A three-helix minibinder against a bacterial CBS domain protein

The target is a bacterial CBS domain-containing protein, and the chain used here may be only one domain of it. CBS domains usually occur in pairs, and many of them bind adenosine-containing ligands.

Target sequence: MLQRTSDLRSPLAARAGAPRSASPPPPSHGADMYKLPTVRQFMDRFVDTVPPDMDVLDAVDYLLAKRVTGVPVVTAPGEMVGILTETDCLKLLAKGADHDMPRGKVSDFMTVEIETIPSKMDIYYAAGIFLHANFRRLPVVDDGKLVGVITRFDILRAISGGLGRG

The site is formed mainly by two helical stretches, Tyr124 to His132 and Arg152 to Leu163, joined by loop residues such as Leu36, Asp122 and Asn134. It is largely greasy, with aromatic Tyr124 and Tyr125 at one side and charge at Arg152 and Asp122.

The binder is a 73-residue minibinder with three helices.

Starting binder sequence: QSILQKLAKEAKKVYNEMIEDIDENPELSDEEKEKLKKKLKDFFKYMEENKEEFEEKYGEDFFPDEMFEEILQ

Here is the predicted structure of the unmutated complex.
Amino acid sequence: MLQRTSDLRSPLAARAGAPRSASPPPPSHGADMYKLPTVRQFMDRFVDTVPPDMDVLDAVDYLLAKRVTGVPVVTAPGEMVGILTETDCLKLLAKGADHDMPRGKVSDFMTVEIETIPSKMDIYYAAGIFLHANFRRLPVVDDGKLVGVITRFDILRAISGGLGRG
Amino acid sequence: QSILQKLAKEAKKVYNEMIEDIDENPELSDEEKEKLKKKLKDFFKYMEENKEEFEEKYGEDFFPDEMFEEILQ
Repeated sequence: MLQRTSDLRSPLAARAGAPRSASPPPPSHGADMYKLPTVRQFMDRFVDTVPPDMDVLDAVDYLLAKRVTGVPVVTAPGEMVGILTETDCLKLLAKGADHDMPRGKVSDFMTVEIETIPSKMDIYYAAGIFLHANFRRLPVVDDGKLVGVITRFDILRAISGGLGRG
Repeated sequence: QSILQKLAKEAKKVYNEMIEDIDENPELSDEEKEKLKKKLKDFFKYMEENKEEFEEKYGEDFFPDEMFEEILQ
């Protein structure tokens, strides 16, 4: 049972002591030294997804055609319930080599223990998460709903915003 | 100790992969690459210089000193 990821709205709460129920307040000294950019400002809102009830072999074909390492699994109302990863697909294909290809839905084979972050997290904290766990990209989830994906390249884009590149 | 050093070295490895992402970008000139690498280092230096503010927001040991020492050396 993968209960520690059942709250899809929380980032990994390992060492960072993520906020319990509300966003952290701004610093109390009057004004922020920087106007801290947020994940929302740099995340990609156009995210390919698959539904949990999709035939898993069709979803494998989709993921392979898109050449991505994983695809969020999202219900019709927009709730993120898992990720179908390249590793999940490889495990499926390896089982097919031993006997008939397994049948079922994406929800039967997807990874349900997922790392997500909220869209209002500041970029400094998000950069720390990428360093701690070597993620290349993370789903952005607000109130259980997928709202985007942020990558290490998006972090670099946020950092470069003061360089005047256009 | 050795656990903290291993974590710091893993963070340095990820930092170096971000440097490689910059170096491998064909749309950046050599001058733009160096400027962006400096910005990346300054970004983490800002975190170190404001560590108390980040610890207040996110808890102690969010970024241990060993990680900053490896990244910013």

In this starting design, helices 1 and 2 supplied most of the contacts, and a loop carrying Phe62 and Phe63 covered Gly128. Each mutant below carried its swaps on the best design so far, called the parent. The structures and the outcomes alike are computer predictions, and no experiment has tested them.

The first mutant combined Glu53→Asp, late in helix 2, with Gly59→Leu, in the loop after it. Neither original residue had a steady contact with the target. The pair was predicted to weaken binding, so the parent stayed. The model no longer settled on a placement for the binder, and the contacts don't explain why.

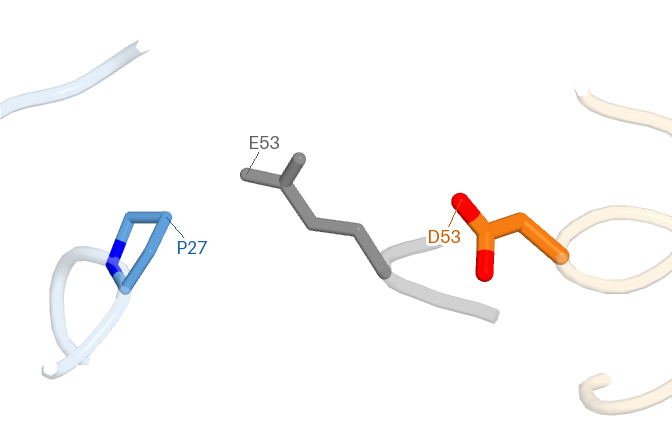
Glu53→Asp near the target's Pro27, with the old side chain in gray, the new one in orange and the target in blue, the mutant laid onto the earlier pose. Dashes in these pictures mark polar contacts in a single prediction; the text counts only contacts that most of the models share.

Next came Glu17→Pro in helix 1 and Tyr58→His at the end of helix 2. Glu17 had formed a salt bridge with the target's Arg152, while Tyr58 hydrogen-bonded to Asp122 and packed against Tyr125. This mutant, too, was predicted to weaken binding, and the parent was kept. No reliable pose came back. Proline tends to disrupt helices, which may have contributed, but the two swaps can't be separated.

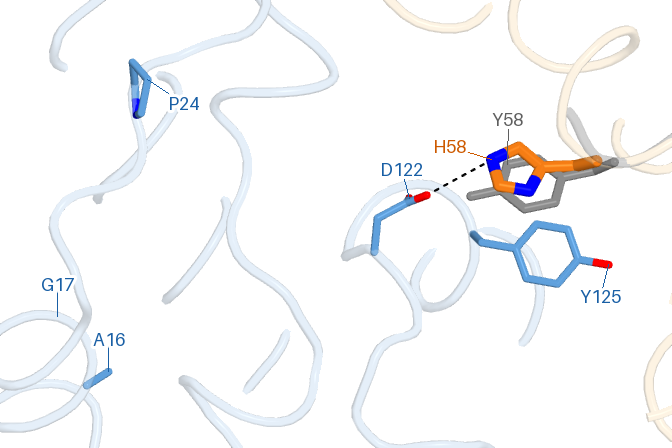
Tyr58→His, with the target's Asp122 and Tyr125 among the residues drawn.

Tyr58 was changed again, this time to Gln, together with Leu28→Ile in the loop between helices 1 and 2. Leu28 had no steady contact; Tyr58 had the same bond and packing as before. Binding was predicted to weaken, and the parent remained in place. The binder's position became uncertain. Glutamine is polar but has no aromatic ring, which may be why it was a poor substitute.

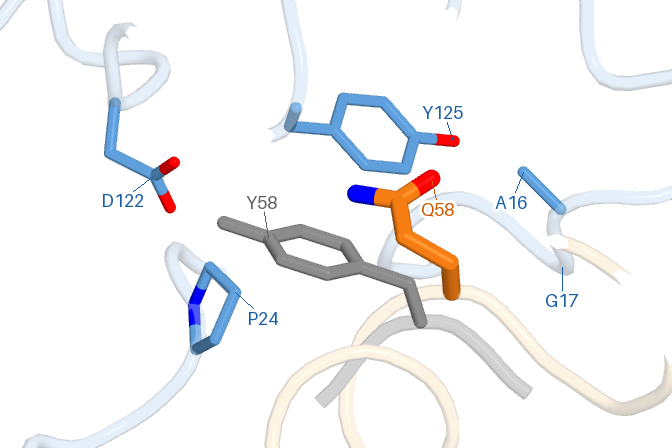
Tyr58→Gln near the target's Asp122 and Tyr125, the mutant laid onto the earlier pose.

The following mutant joined Asp21→Trp in helix 1 to Met47→Val in helix 2. Asp21 had been salt-bridged to Arg152, and Met47 had packed on Tyr124. The prediction was again weaker binding, so neither swap was carried forward. The model gave no dependable placement. Tryptophan can't replace aspartate's negative charge beside an arginine, a plausible part of the loss.

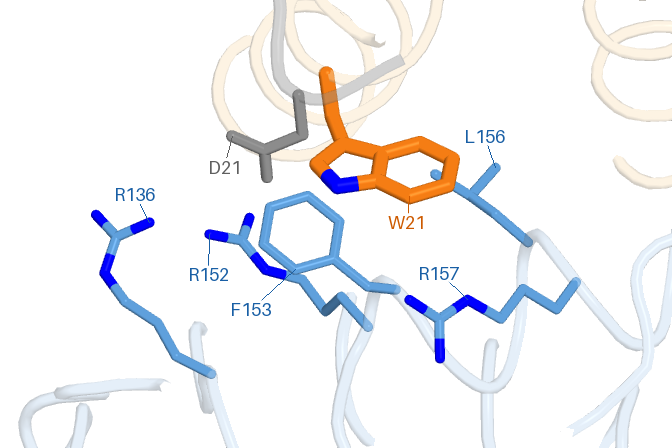
Asp21→Trp, with the target's Arg152, Phe153 and Leu156 among the residues drawn.

Leu28→Trp was then paired with Phe62→Thr, in the loop before helix 3. Leu28 still lacked a steady contact. Phe62 packed on Tyr125 and Gly128, and its backbone hydrogen-bonded to His132. Predicted binding was about unchanged, and the parent was retained. Trp28 found no steady partner, while Thr62 kept Tyr125 and the bond to His132 but lost Gly128. Because that bond comes from the binder's backbone, it could outlast the change of side chain.

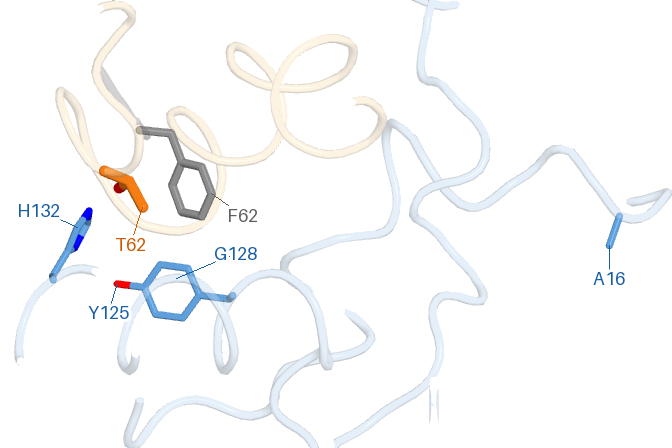
Phe62→Thr, with the target's Tyr125, Gly128 and His132 among the residues drawn.

Glu10→Gln in helix 1 and Tyr46→Phe in helix 2 were tried together. Glu10 had no steady contact, and Tyr46 packed on Tyr124. This mutant was predicted to strengthen binding and became the new parent. Gln10 now made light contact with Leu131, His132, Ala133 and Asn134, and Phe46 reached the target's Leu36 as well as Tyr124. Losing a polar hydroxyl probably suited Phe46 to this greasy patch, though Gln10 may share the credit.

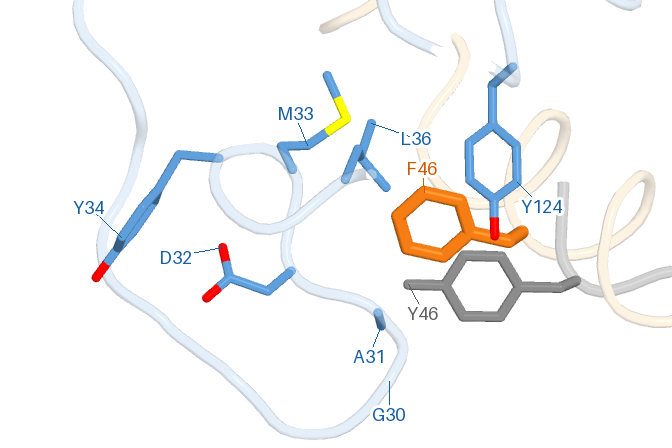
Tyr46→Phe, with the target's Met33, Leu36 and Tyr124 among the residues drawn.

From this parent, Phe43→Lys in helix 2 was combined with Phe62→Gln. Phe43 sat among Ile123, Tyr124, Ala127 and Ile159, and Phe62 packed on Tyr125, Gly128, Ile129 and His132. The double swap was predicted to weaken binding greatly, and the parent was unchanged. No trustworthy pose survived. A likely reason is that it put a charge and a polar group where two aromatic rings had met mostly nonpolar surface.

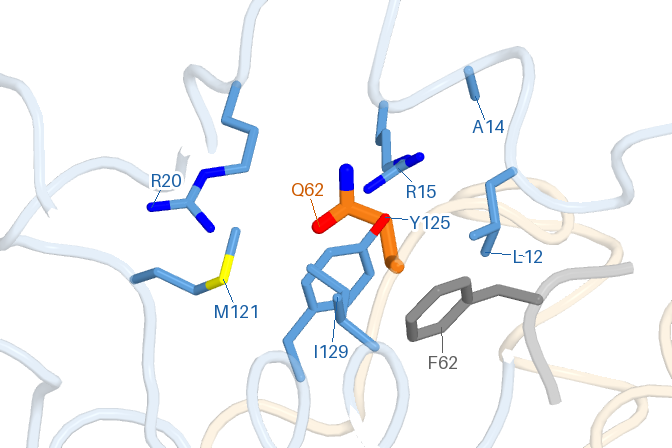
Phe62→Gln, with the target's Tyr125 and Ile129 among the residues drawn, the mutant laid onto the earlier pose.

Tyr15→Asn in helix 1 came with Asn50→Phe in helix 2. Tyr15 only grazed Leu131, and Asn50 had no steady contact. Binding was predicted to weaken, and the parent carried on. The placement was lost, and such slender contacts at the outset offer no clear explanation.

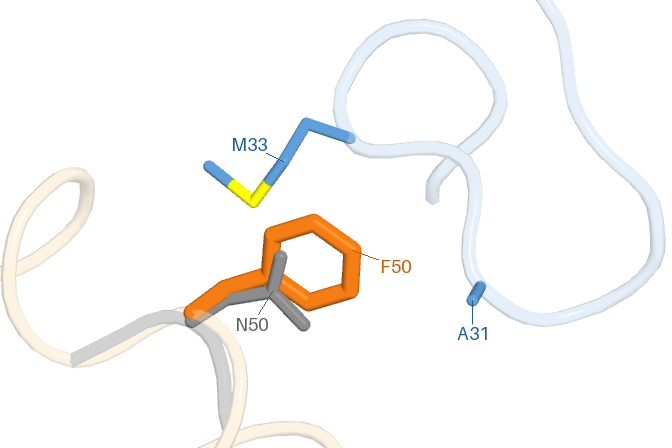
Asn50→Phe near the target's Ala31 and Met33, the mutant laid onto the earlier pose.

Two helix 1 positions changed next, Ala11→Val and Met18→Ser. Ala11 packed on Leu131, and Met18 on Leu156. The mutant was predicted to weaken binding by a wide margin, leaving the parent as it was. The model could not place it with confidence. Serine is smaller and more polar than methionine, so it probably offered Leu156 much less, but the share due to Val11 is unknown.

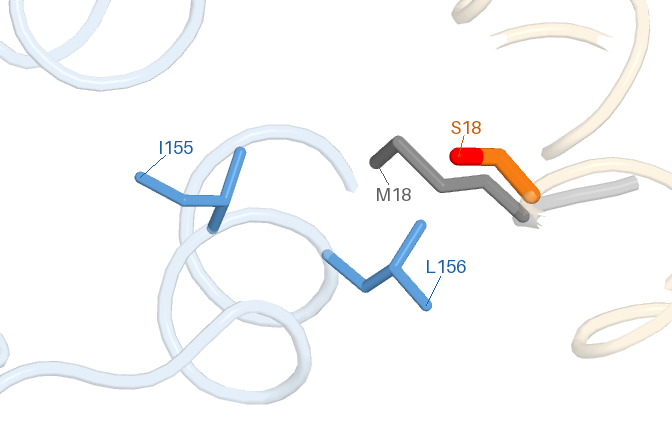
Met18→Ser near the target's Ile155 and Leu156, the mutant laid onto the earlier pose.

Phe43→Leu was then joined with Tyr58→Arg. Phe43 still occupied its pocket of Ile123, Tyr124, Ala127 and Ile159, and Tyr58 still bonded to Asp122 and packed on Tyr125. A large predicted weakening followed, and both swaps were dropped. No firm pose emerged. Leucine is greasy but lacks phenylalanine's ring, and arginine lacks tyrosine's, so missing aromatic surface is a reasonable suspect.

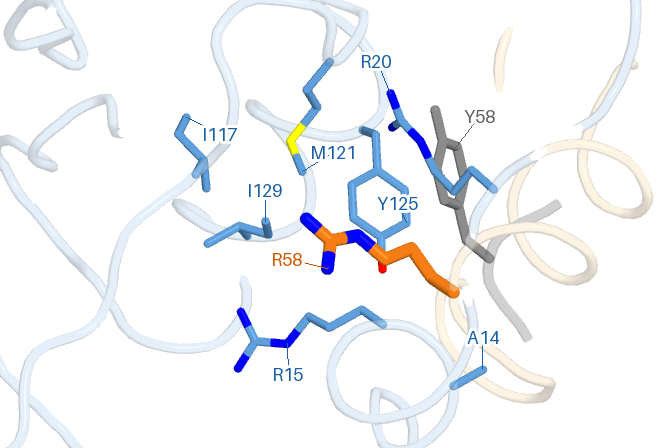
Tyr58→Arg, with the target's Tyr125 and Ile129 among the residues drawn, the mutant laid onto the earlier pose.

Glu17→Met and Lys57→Met removed two charges at once. Glu17 had its salt bridge to Arg152, and Lys57 had one to Asp122. Binding was predicted to strengthen, and this mutant became the parent. Met17 packed on Asn134 and Arg152, while Met57 lightly touched Arg15, Met33 and Leu36 of the target. Elsewhere, the Lys39 side chain gained a hydrogen bond to the backbone of Ser160, and the binder's Leu40 lost Ile159. The added nonpolar surface may have outweighed the lost salt bridges, but the two swaps were not tested apart.

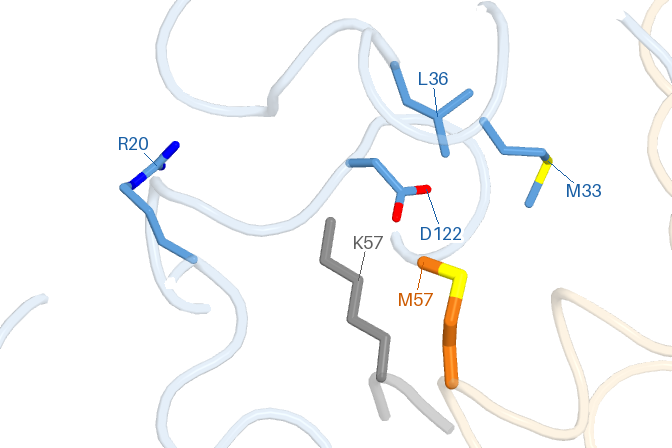
Lys57→Met, with the target's Arg20, Met33, Leu36 and Asp122.

Val14→Met in helix 1 was paired with Phe46→His. Val14 packed on Phe130 and Leu131, and Phe46 on Met33, Leu36 and Tyr124. The mutant was predicted to weaken binding greatly, so the parent held. Met14 kept only Leu131, His46 kept only Tyr124, and Met17 lost Asn134. Histidine is more polar than phenylalanine, which probably suited the greasy surroundings of position 46 less well.

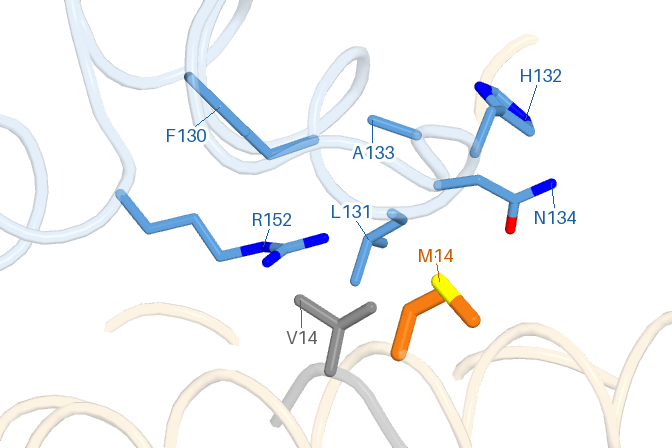
Val14→Met, with the target's Phe130, Leu131 and Asn134 among the residues drawn.

Next, Leu7→Ile near the start of helix 1 accompanied Leu36→Tyr near the start of helix 2. Leu7 had no steady contact; the binder's Leu36 packed on Ser160. Binding was predicted to strengthen, and the pair was carried forward. The binder shifted on the target. Ile7 met His132, and Tyr36 packed on Leu156, Arg157 and Ser160. Gln10 gained a hydrogen bond to Asn134, Met18 exchanged Ile155 for Arg152, and Tyr58 reached Pro27, while Met17 lost Asn134 and Lys39 its bond to Ser160. Tyrosine's larger side chain likely helped it cover more surface, though the shift makes credit hard to assign.

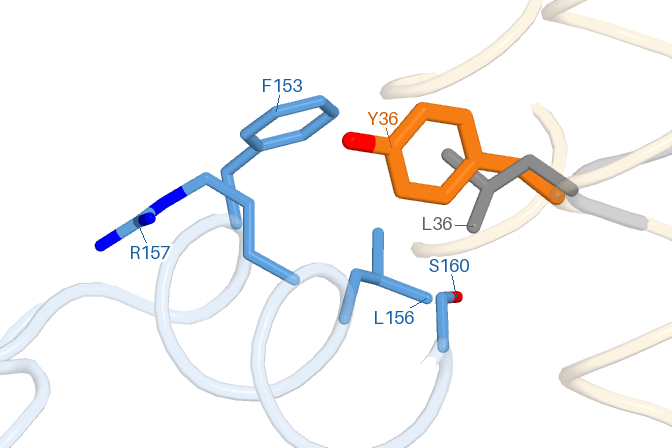
Leu36→Tyr, with the target's Phe153, Leu156, Arg157 and Ser160, the old binder laid onto the new pose.

Leu40→Ile and Tyr58→Ile, both in helix 2, followed. Leu40 packed on Leu156; Tyr58 packed on Pro27, Tyr124 and Tyr125 and hydrogen-bonded to Asp122. The prediction was much weaker binding, and the parent survived. The binder had no settled position. Isoleucine's side chain can't hydrogen-bond to Asp122, which may account for some of the loss.

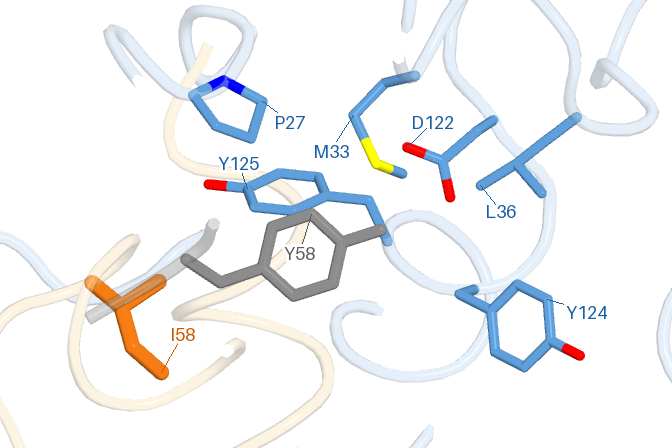
Tyr58→Ile, with the target's Pro27, Asp122, Tyr124 and Tyr125 among the residues drawn, the mutant laid onto the earlier pose.

Leu4→Asn and Ile7→Arg altered the start of helix 1. Leu4 had no steady contact, and Ile7 packed on His132. Predicted binding stayed about level, and the parent was not replaced. Neither new residue held a steady contact, the pose shifted, and Tyr58 lost Pro27. The contact between Ile7 and His132 therefore seems to matter little.

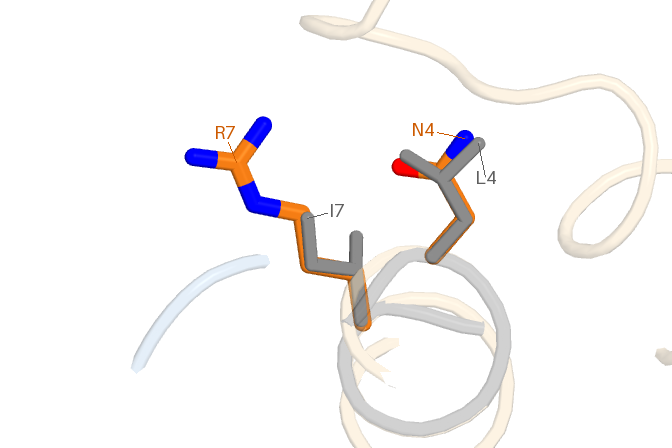
Ile7→Arg and Leu4→Asn, the old binder laid onto the new pose, with no target residue close enough to be drawn.

A triple mutant brought together Glu31→Lys, Met47→Leu and Glu53→Phe, all in helix 2. Only Met47 touched the target, packing on Tyr124. The set was predicted to strengthen binding and became the parent. Leu47 kept Tyr124, and Lys31 and Phe53 made no steady contact. The Tyr58 side chain gained a hydrogen bond to the backbone of Tyr125 but lost Pro27. That new bond may have helped, but nothing shows which swap was responsible.

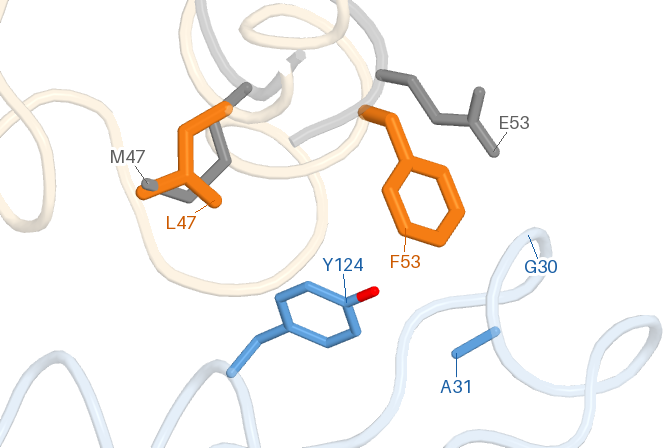
Glu53→Phe and Met47→Leu, with the target's Gly30, Ala31 and Tyr124.

This last mutant was the best of the run, with predicted binding far stronger than the starting design's.

Final binder sequence: QSILQKIAKQAKKVYNMMIEDIDENPELSDKEKEKYKKKLKDFFKFLEENKEFFEEMYGEDFFPDEMFEEILQ

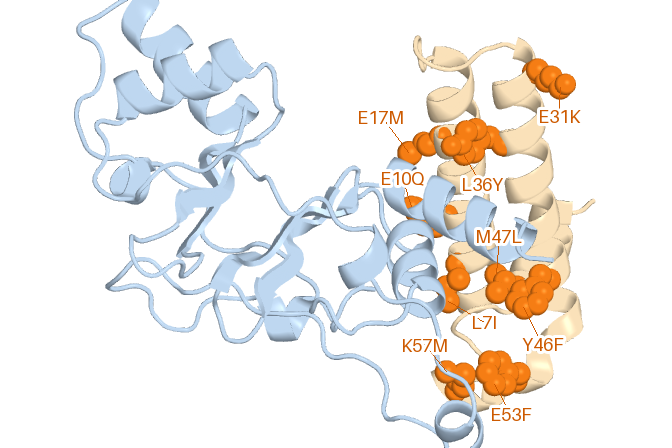
The whole final complex, with the target in pale blue, the binder in pale orange and the side chains that differ from the start as orange spheres.

Taken together, the predictions favor a binder that lays a greasy, partly aromatic face across the target's two helices. Phe43 is central, meeting Tyr124, Ala127, Ile159 and Leu163 in the final model; both Lys and Leu there came with large predicted losses, each alongside a second swap. Position 46 appears to want a nonpolar ring, since Phe came with a gain and His with a loss. Position 36 seems to suit Tyr, which covers Phe153, Leu156 and Ser160.

Tyr58 looks worth keeping for its ring and its hydrogen bond to Asp122. His, Gln, Arg and Ile all accompanied weaker predicted binding, though never as the only change. Phe62 may tolerate Thr, but Gln appeared in a much poorer mutant.

Around Arg152, the final model combines the salt bridge from Asp21 with packing by Met17 and Met18, so one acid with nonpolar neighbors seems enough. At position 10, Gln can hydrogen-bond to Asn134. The predictions advise against proline within helix 1, and against polar or charged side chains where the binder meets the target's greasy surface. Since nearly every mutant carried several swaps, testing them singly would be the best check on these lessons.